Reading a minibinder interface against a Chitinophaga toxin

The starting design is a helical minibinder of 94 residues, modelled against a toxin from Chitinophaga. It lays its fourth helix against a target helix and the loops nearby.

Target sequence: MEKLYIENYLKALHHKIKVGGIIKYVDDEKKNSMALLVMELPLGERKKVIEELRVEDYIGGPIENKGSADAPVVWVFGKMIREYEVCIKISIGEKNDSPICISFHPAKEPMVYPFKHQ

Starting binder: NSSSFLSISGLSEEDRRRLAKKARELLELRKAGKSEEEFLRTARAIIREIGGPDARFSRSDVRQLKRNLKDNGIDPREAGFLAYYFVMAYMEEN

Predicted complex (target, then binder):
């Protein structure tokens, strides 16, 4: 994976958020709802973090959805938010769809950042 | 909505130290690369052993849990991680 592809993805993602103003969240997923409880995230903090993602935060992706060619691909980022290393999984979606933040919760294992310089 | 929450303040000092010791065992499972399911199972067992079958968490309890872990020598990143998984383990059962 080259940095340019990640930069282009982030530009597209950030542009879509800027013009559409909305990120959808999967808060009924237990990992996400428990993360909100434990981390005590202020309202809007997730959007702010996603808007600030950089190439250095990249972990992996695009990842194809298992068993379905029609499912949107997922990109994975990591970010330190206070004491938590947070796994962020995003699908940018089709042209007219809002991006979906599928995961926003502490990672079970330390994450590896391929493009983070020391 | 839920009206009961586990009070970490209700645990004896010895039980608070035991909780921290058991929580370190979870960190060893993390280092060993055990599955998330095995990790959650172990976390549930710890909650039941120390806090009993009616253990519950509120925001206040989560802060107290993290403080207890840190007071017993667990570094802040690890305390946050452990608190998250204890809450996850509790909520998956209920």
């Amino acid at each position: 994976m080259e940095k340019l592809y990640i930069e282009n993805y982030l530009k597209a993602l950030h542009h879509k958020i800027k013009v559409g103003g909305i990120i959808k969240y999967v808060d009924d997923e237990k990992k996400n709802s428990m993360a909100l409880l434990v981390m005590e995230l202020p309202l809007g903090e997730r959007k702010k973090v996603i808007e600030e993602l950089r190439v250095e935060d990249y972990i992996g992706g695009p990842i194809e959805n298992k068993g379905s060619a029609d499912a949107p691909v997922v990109w994975v980022f990591g970010k330190m938010i206070r004491e938590y290393e947070v796994c962020i999984k995003i699908s940018i979606g089709e042209k007219n769809d809002s991006p979906i933040c599928i995961s926003f919760h502490p990672a079970k294992e330390p994450m590896v950042y391929p493009f983070k310089h020391q | 909505n839920s009206s009961s929450f586990l009070s970490i303040s209700g645990l004896s000092e010895e039980d608070r130290r035991r909780l921290a010791k058991k929580a370190r065992e979870l960190l060893e499972l993390r280092k060993a690369g055990k599955s998330e399911e095995e990790f959650l199972r172990t976390a549930r067992a710890i909650i039941r052993e120390i806090g009993g079958p009616d253990a519950r968490f509120s925001r206040s309890d989560v802060r107290q849990l993290k403080r207890n872990l840190k007071d017993n020598g667990i570094d802040p990143r690890e305390a946050g991680f452990l608190a998250y998984y204890f809450v996850m383990a509790y909520m998956e059962e209920n």

On that fourth helix, binder Tyr84, Val87, Met88 and Met91 cover a patch around target Met34 and Val38. Salt bridges join binder Glu36 to target Lys31, binder Arg63 to target Glu40, and binder Lys66 to target Glu83, while binder Phe81 and Tyr85 lean on target Lys108. Each chain has its own Tyr84.

Every structure and binding effect described here is computed, and none has been measured. Each mutant is made from, and compared with, the best design so far, called the parent sequence.

What does E36A do?

Prediction: It weakens binding greatly. In the second helix, binder Glu36 pairs with target Lys31 and rests against target Lys108. Alanine has neither the charge nor the reach for this, a likely cause, although the mutant yields no reliable pose to inspect.

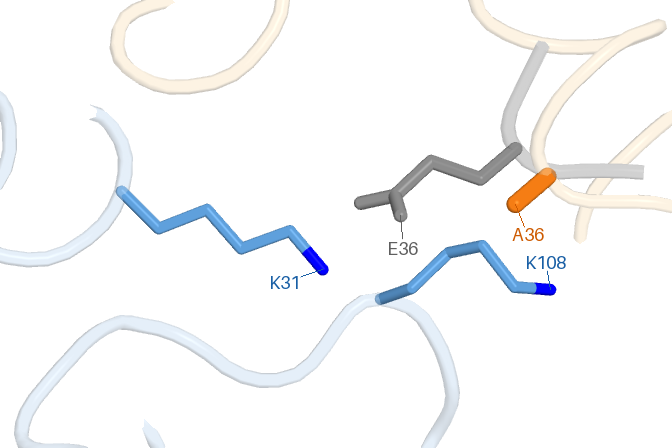
E36A beside target Lys31 and Lys108, with the old side chain gray, the new one orange and target residues blue. These views use one predicted model apiece and draw its polar contacts as dashes; some don't hold up in repeat predictions, and the text doesn't count them.

How does G80A fare?

Prediction: Binding weakens. Binder Gly80, in the fourth helix, only grazes target Glu83 and Tyr84, whereas alanine presses on them. Despite some gains elsewhere, binder Glu36 loses its salt bridge, and binder Tyr84 loses its hydrogen bond to the target Lys31 backbone and its contact with target Met34. The added methyl group may shift how the binder sits.

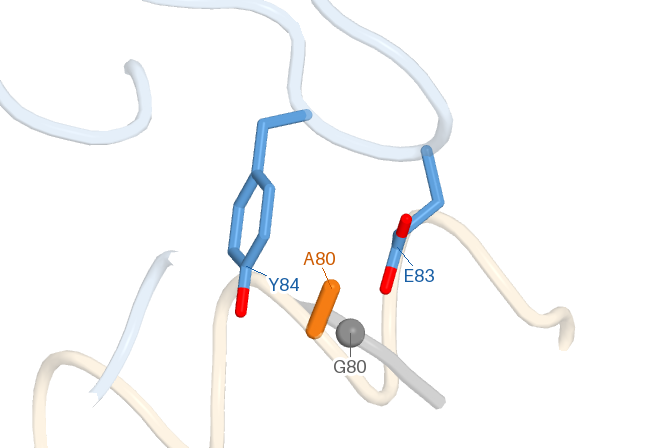
G80A with target Glu83 and Tyr84.

What follows from R59A?

Prediction: Binding stays about the same. Binder Arg59, in the third helix, brushes target Leu36, Leu37 and Glu40, and alanine brushes only Glu40. Such glancing contact seems to contribute little. The edit is not kept.

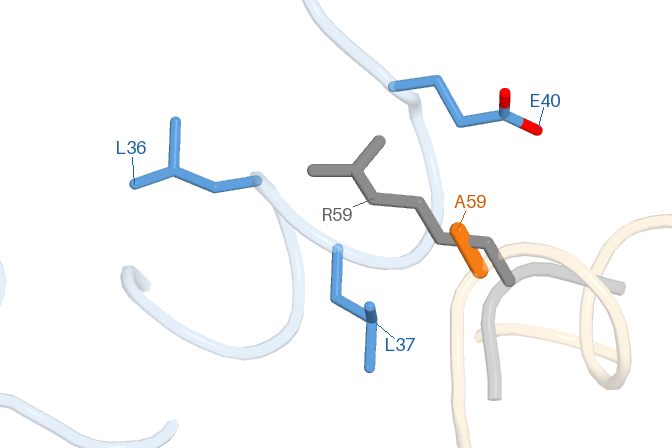
R59A near target Leu36, Leu37 and Glu40.

What happens with Y84E?

Prediction: The edit weakens binding severely. Binder Tyr84 lies against target Met34, Ala35, Val38 and Pro106 and hydrogen-bonds to the backbone of target Lys31. The mutant cannot be placed with confidence, but a shorter, charged side chain is probably a poor match for this largely nonpolar pocket.

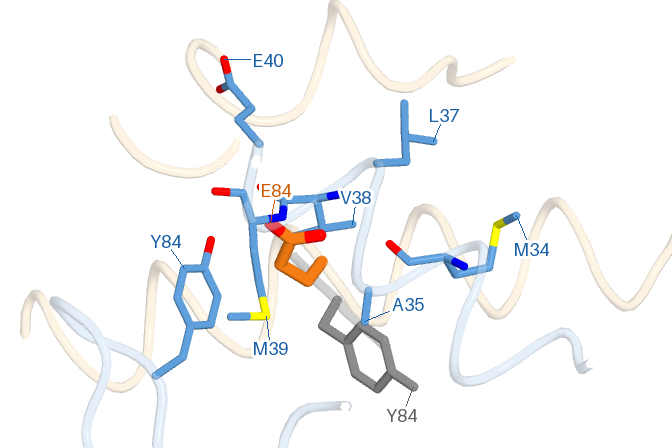
Y84E laid onto the parent sequence's pose, with target residues including Met34, Ala35 and Val38.

What is the effect of M88L?

Prediction: It strengthens binding. In the fourth helix, binder Met88 touches target Lys31 and Met34, while leucine settles against target Lys30 and Lys31. Binder Phe39 also reaches target Lys108, and the backbone of binder Met91 hydrogen-bonds to target Lys30. Leucine is less flexible than methionine and may sit more steadily on the lysines' hydrocarbon stems. This mutant becomes the parent sequence.

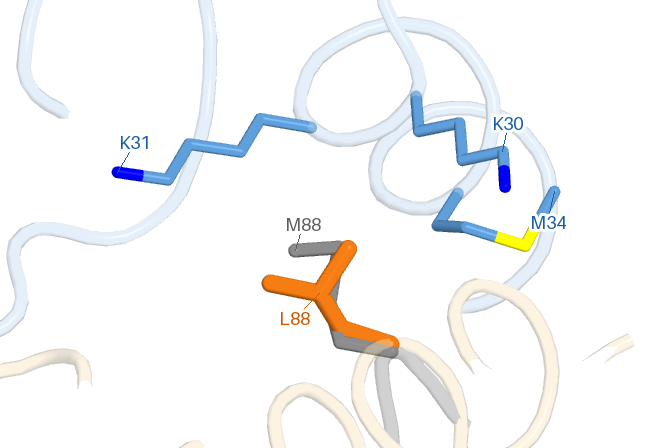
M88L among target Lys30, Lys31 and Met34.

How does L82A compare?

Prediction: Binding is weaker. Neither leucine nor alanine at this fourth-helix position keeps contact with the target, so the effect is presumably indirect. Binder Lys34 and Phe39 let go of target Lys108, and binder Arg59 leaves target Glu40. New contacts from binder Arg63 and Lys66 apparently do not compensate.

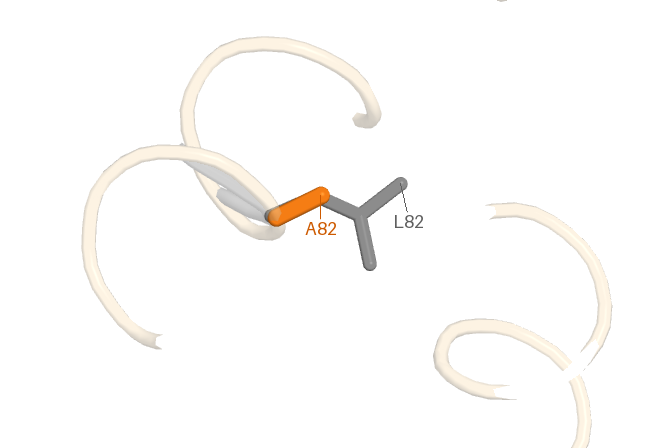
L82A, with no target residue close enough to draw.

What do E36F+R59D+R63K do together?

Prediction: They weaken binding sharply. Binder Phe36 rests on target Lys108 but cannot form glutamate's salt bridge to target Lys31. Binder residue 59 moves from target Glu40 to Leu37, and binder Lys63 touches Glu40 without the salt bridge arginine makes. Binder Tyr85 gains hydrogen bonds to the backbone around target Lys108, while binder Lys34 and Phe39 lose their hold there. Lost charge pairing is a plausible cause, though no edit is isolated.

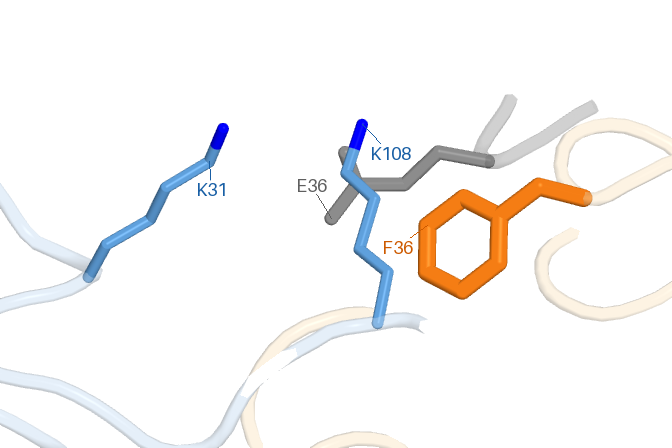
E36F with target Lys31 and Lys108.

What comes of F81W+L82A+M91A?

Prediction: The combination strengthens binding. Where binder Phe81 simply leans on target Lys108, tryptophan hydrogen-bonds to the backbone of target Ala107 and Lys108, its ring NH offering a donor that phenylalanine lacks. Binder Ala91 preserves methionine's contact with target Met34 and the backbone hydrogen bond to target Lys30, and binder Ala82 stays off the target.

Binder Lys34 again loses its hydrogen bond to target Lys108, but this time binder Phe39 stays in contact. Tryptophan is an appealing explanation, yet its share cannot be separated from the others. All three edits enter the parent sequence, including L82A, which is unfavorable alone.

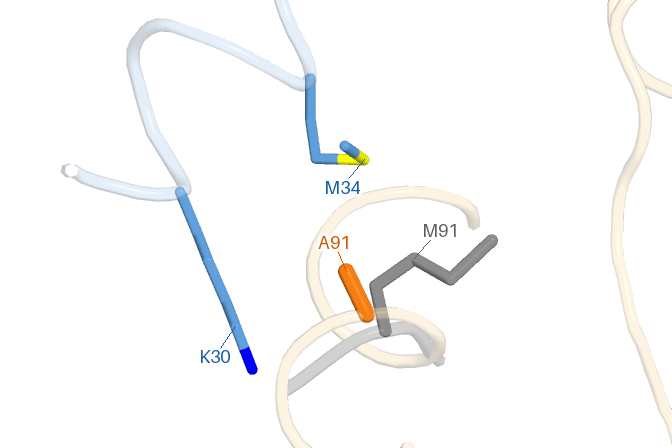
M91A beside target Lys30 and Met34.

How does binding respond to A83R+Y84M+E92I?

Prediction: It weakens greatly, and no dependable pose emerges. In the parent sequence, binder Ala83 and Glu92, both on the fourth helix, only skim target Val38 and Lys30, respectively, while binder Tyr84 fills its pocket. Methionine is nonpolar but lacks tyrosine's ring and hydroxyl. That loss is a plausible cause, though a bulky, charged arginine near target Val38 could also contribute.

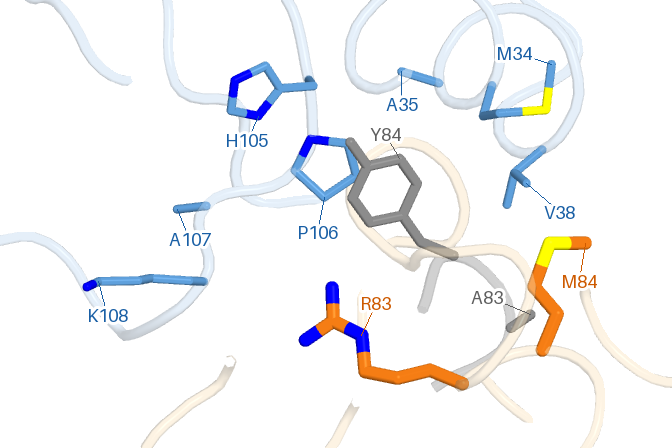
Y84M and A83R laid onto the parent sequence's pose, with target residues including Met34, Val38 and Pro106.

What about E36W+R77M+V87I?

Prediction: Binding is much weaker. Binder Trp36 keeps the contact with target Lys108 but gives up the salt bridge to target Lys31. In the fourth helix, binder Met77 retains arginine's contact with target Glu83 and loses target Met80, while binder Ile87 covers target Met34 and Val38 as valine does. The missing salt bridge fits the earlier changes to binder Glu36, although the other edits may share responsibility.

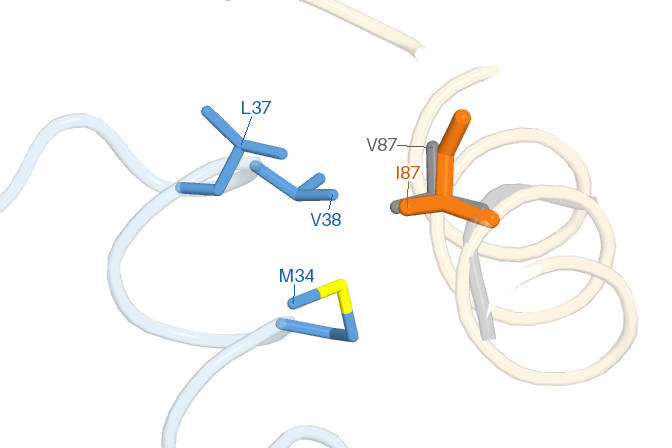
V87I against target Met34, Leu37 and Val38.

Where does S2P+A83L+E92L lead?

Prediction: Binding is essentially unchanged. Binder position 2 lies in a loop and has no lasting target contact with either residue. Binder Leu83 and Leu92 turn faint contacts with target Val38 and Lys30 into closer packing, but binder Arg59 leaves target Leu37, and binder Lys66 loses its hydrogen bond to the target Val38 backbone. Gains and losses may cancel, and the parent sequence stays.

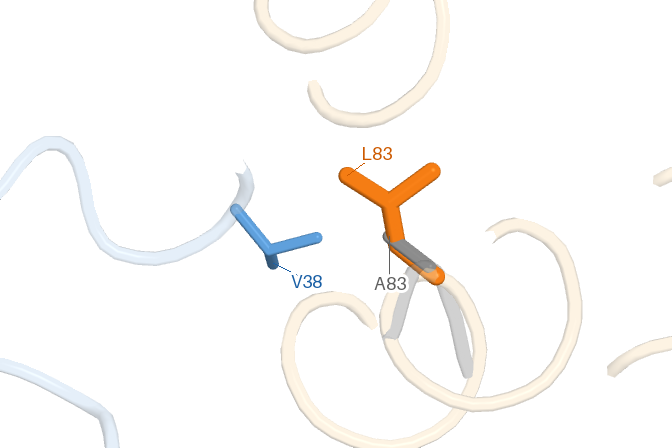
A83L next to target Val38.

What does F39V change?

Prediction: It weakens binding. Binder Phe39 extends from the second helix to target Lys108, whereas valine makes no stable contact. The shorter side chain probably cannot reach the lysine's stem.

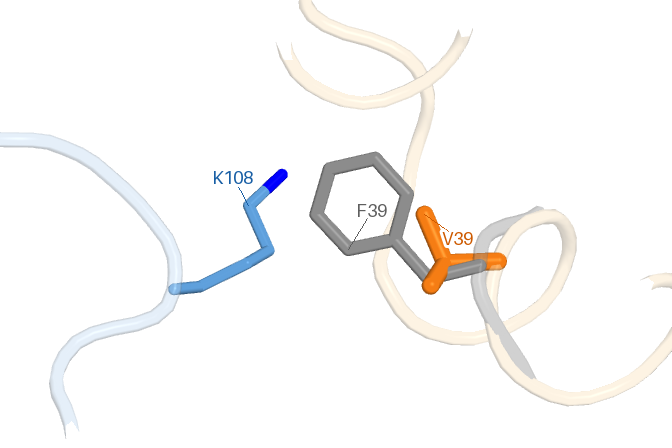
F39V with target Lys108.

How does F39I+A55V+G80A fare?

Prediction: There is little change in binding. Binder Ile39 maintains phenylalanine's contact with target Lys108, and binder loop position 55 remains off the interface. Binder Ala80 again presses on target Glu83 and Tyr84, now without the losses seen with G80A alone, and binder Lys34 regains its backbone hydrogen bond to target Lys108. The cost of Ala80 may therefore depend on the surrounding sequence. These edits are not carried forward.

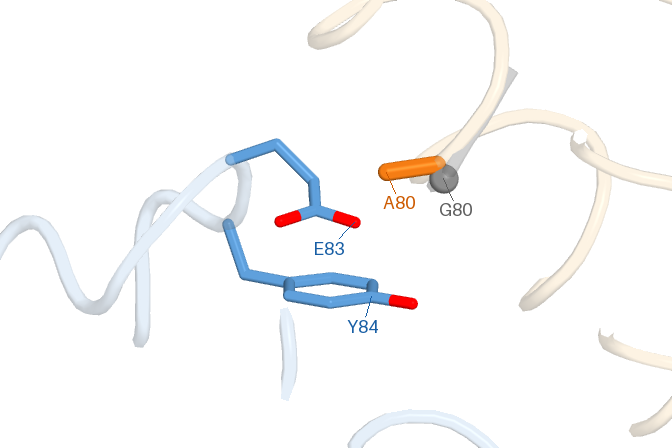
G80A beside target Glu83 and Tyr84.

What is the outcome of R30K+V62P+Y84V?

Prediction: These edits weaken binding drastically, leaving no trustworthy pose. In the parent sequence, binder Arg30 in the first helix grazes the target loop from Ala107 to Pro110, and binder Val62 in the third helix rests on target Leu37 and Val38. Proline may distort that helix, and valine is probably too small to fill the pocket that binder Tyr84 occupies. The individual effects cannot be separated.

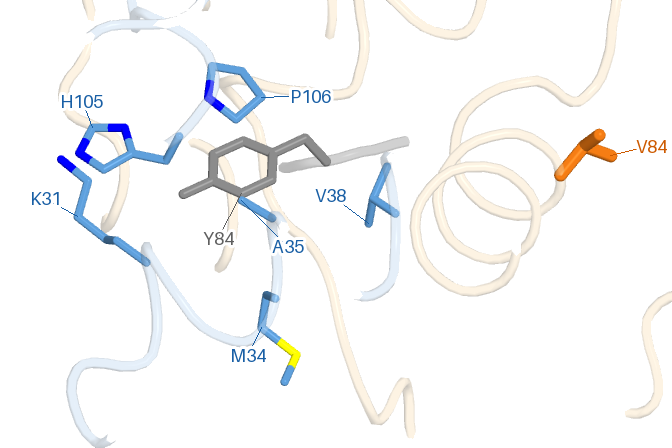
Y84V laid onto the parent sequence's pose, with target residues including Lys31, Met34, Val38 and Pro106.

What results from D15N+A83L+Y90A?

Prediction: Binding holds roughly level. Binder positions 15 and 90, in the first and fourth helices, do not engage the target before or after. Binder Leu83 again packs more closely than alanine on target Val38, and binder Lys66 again loses its hydrogen bond there, suggesting an even trade. The parent sequence is retained.

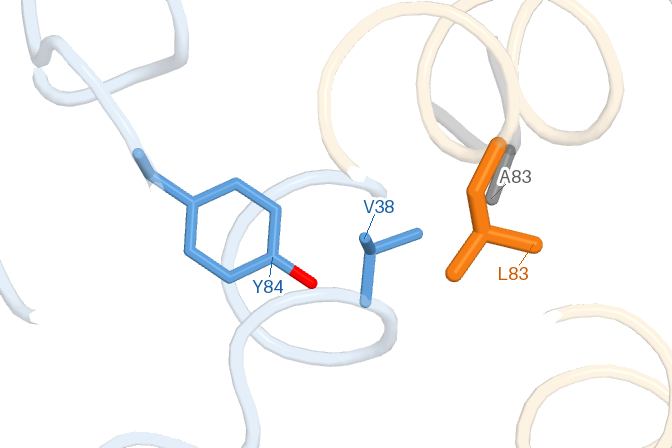
A83L with target Val38 and Tyr84.

What happens with K21E?

Prediction: Binding is much as before. Binder position 21, in the first helix, makes no persistent target contact as lysine or glutamate, which probably explains why reversing its charge matters little. The edit is set aside.

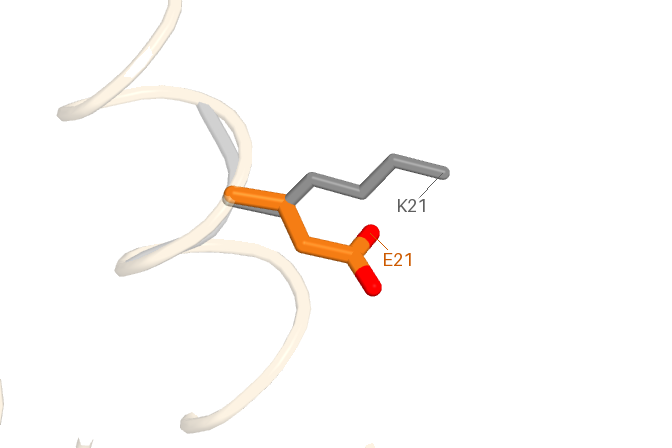
K21E, with no target residue near enough to show.

How does R63H compare?

Prediction: It leaves binding about where it is. In the third helix, binder Arg63 lies against target Glu40 and forms a salt bridge with it. Histidine hydrogen-bonds to the same glutamate, which may be an adequate substitute. The parent sequence does not change.

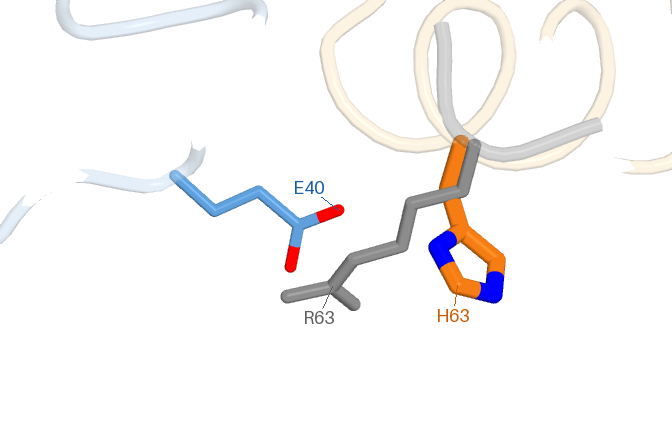
R63H beside target Glu40.

The best design overall carries F81W+L82A+M88L+M91A, a set of edits predicted to strengthen binding greatly over the starting design. Its interface is modelled with confidence.

Final binder: NSSSFLSISGLSEEDRRRLAKKARELLELRKAGKSEEEFLRTARAIIREIGGPDARFSRSDVRQLKRNLKDNGIDPREAGWAAYYFVLAYAEEN

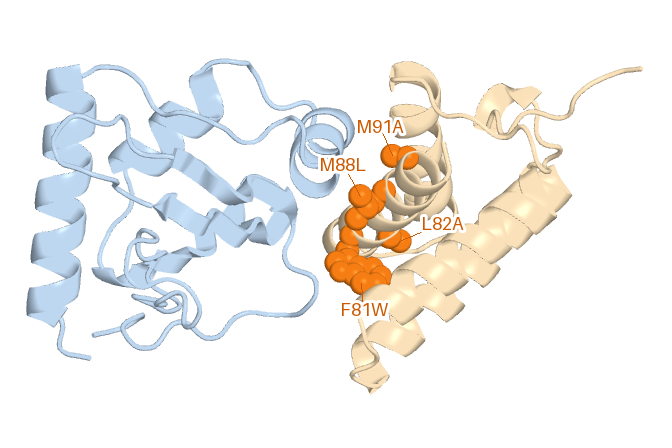
The final complex, with the target pale blue, the binder pale orange and the side chains that differ from the start as orange spheres.

For this target, the predictions favor tyrosine at binder position 84, covering target Met34, Ala35, Val38 and Pro106 and hydrogen-bonding to the target Lys31 backbone, together with glutamate at binder position 36 to pair with that lysine. Every mutant that replaces either is predicted to bind far more weakly. Nonpolar side chains complete the patch: binder Leu88 is preferred to methionine, and binder Val87 and Ala91 lie on target Met34.

Near target Lys108, the predictions favor a nonpolar side chain with enough reach at binder position 39, such as phenylalanine or perhaps isoleucine. They also favor binder Trp81, a donor to the target loop's backbone, though only tested alongside Ala82 and Ala91. Target Glu40 appears to accept either arginine or histidine at binder position 63 as a polar partner.

The predictions argue against shrinking or charging binder Tyr84, removing the charge of binder Glu36, or shortening binder Phe39 to valine. Alanine at binder position 80 or 82 needs checking in its sequence context, and extra nonpolar bulk at binder positions 83 and 92 brings no computed gain in the combinations tried.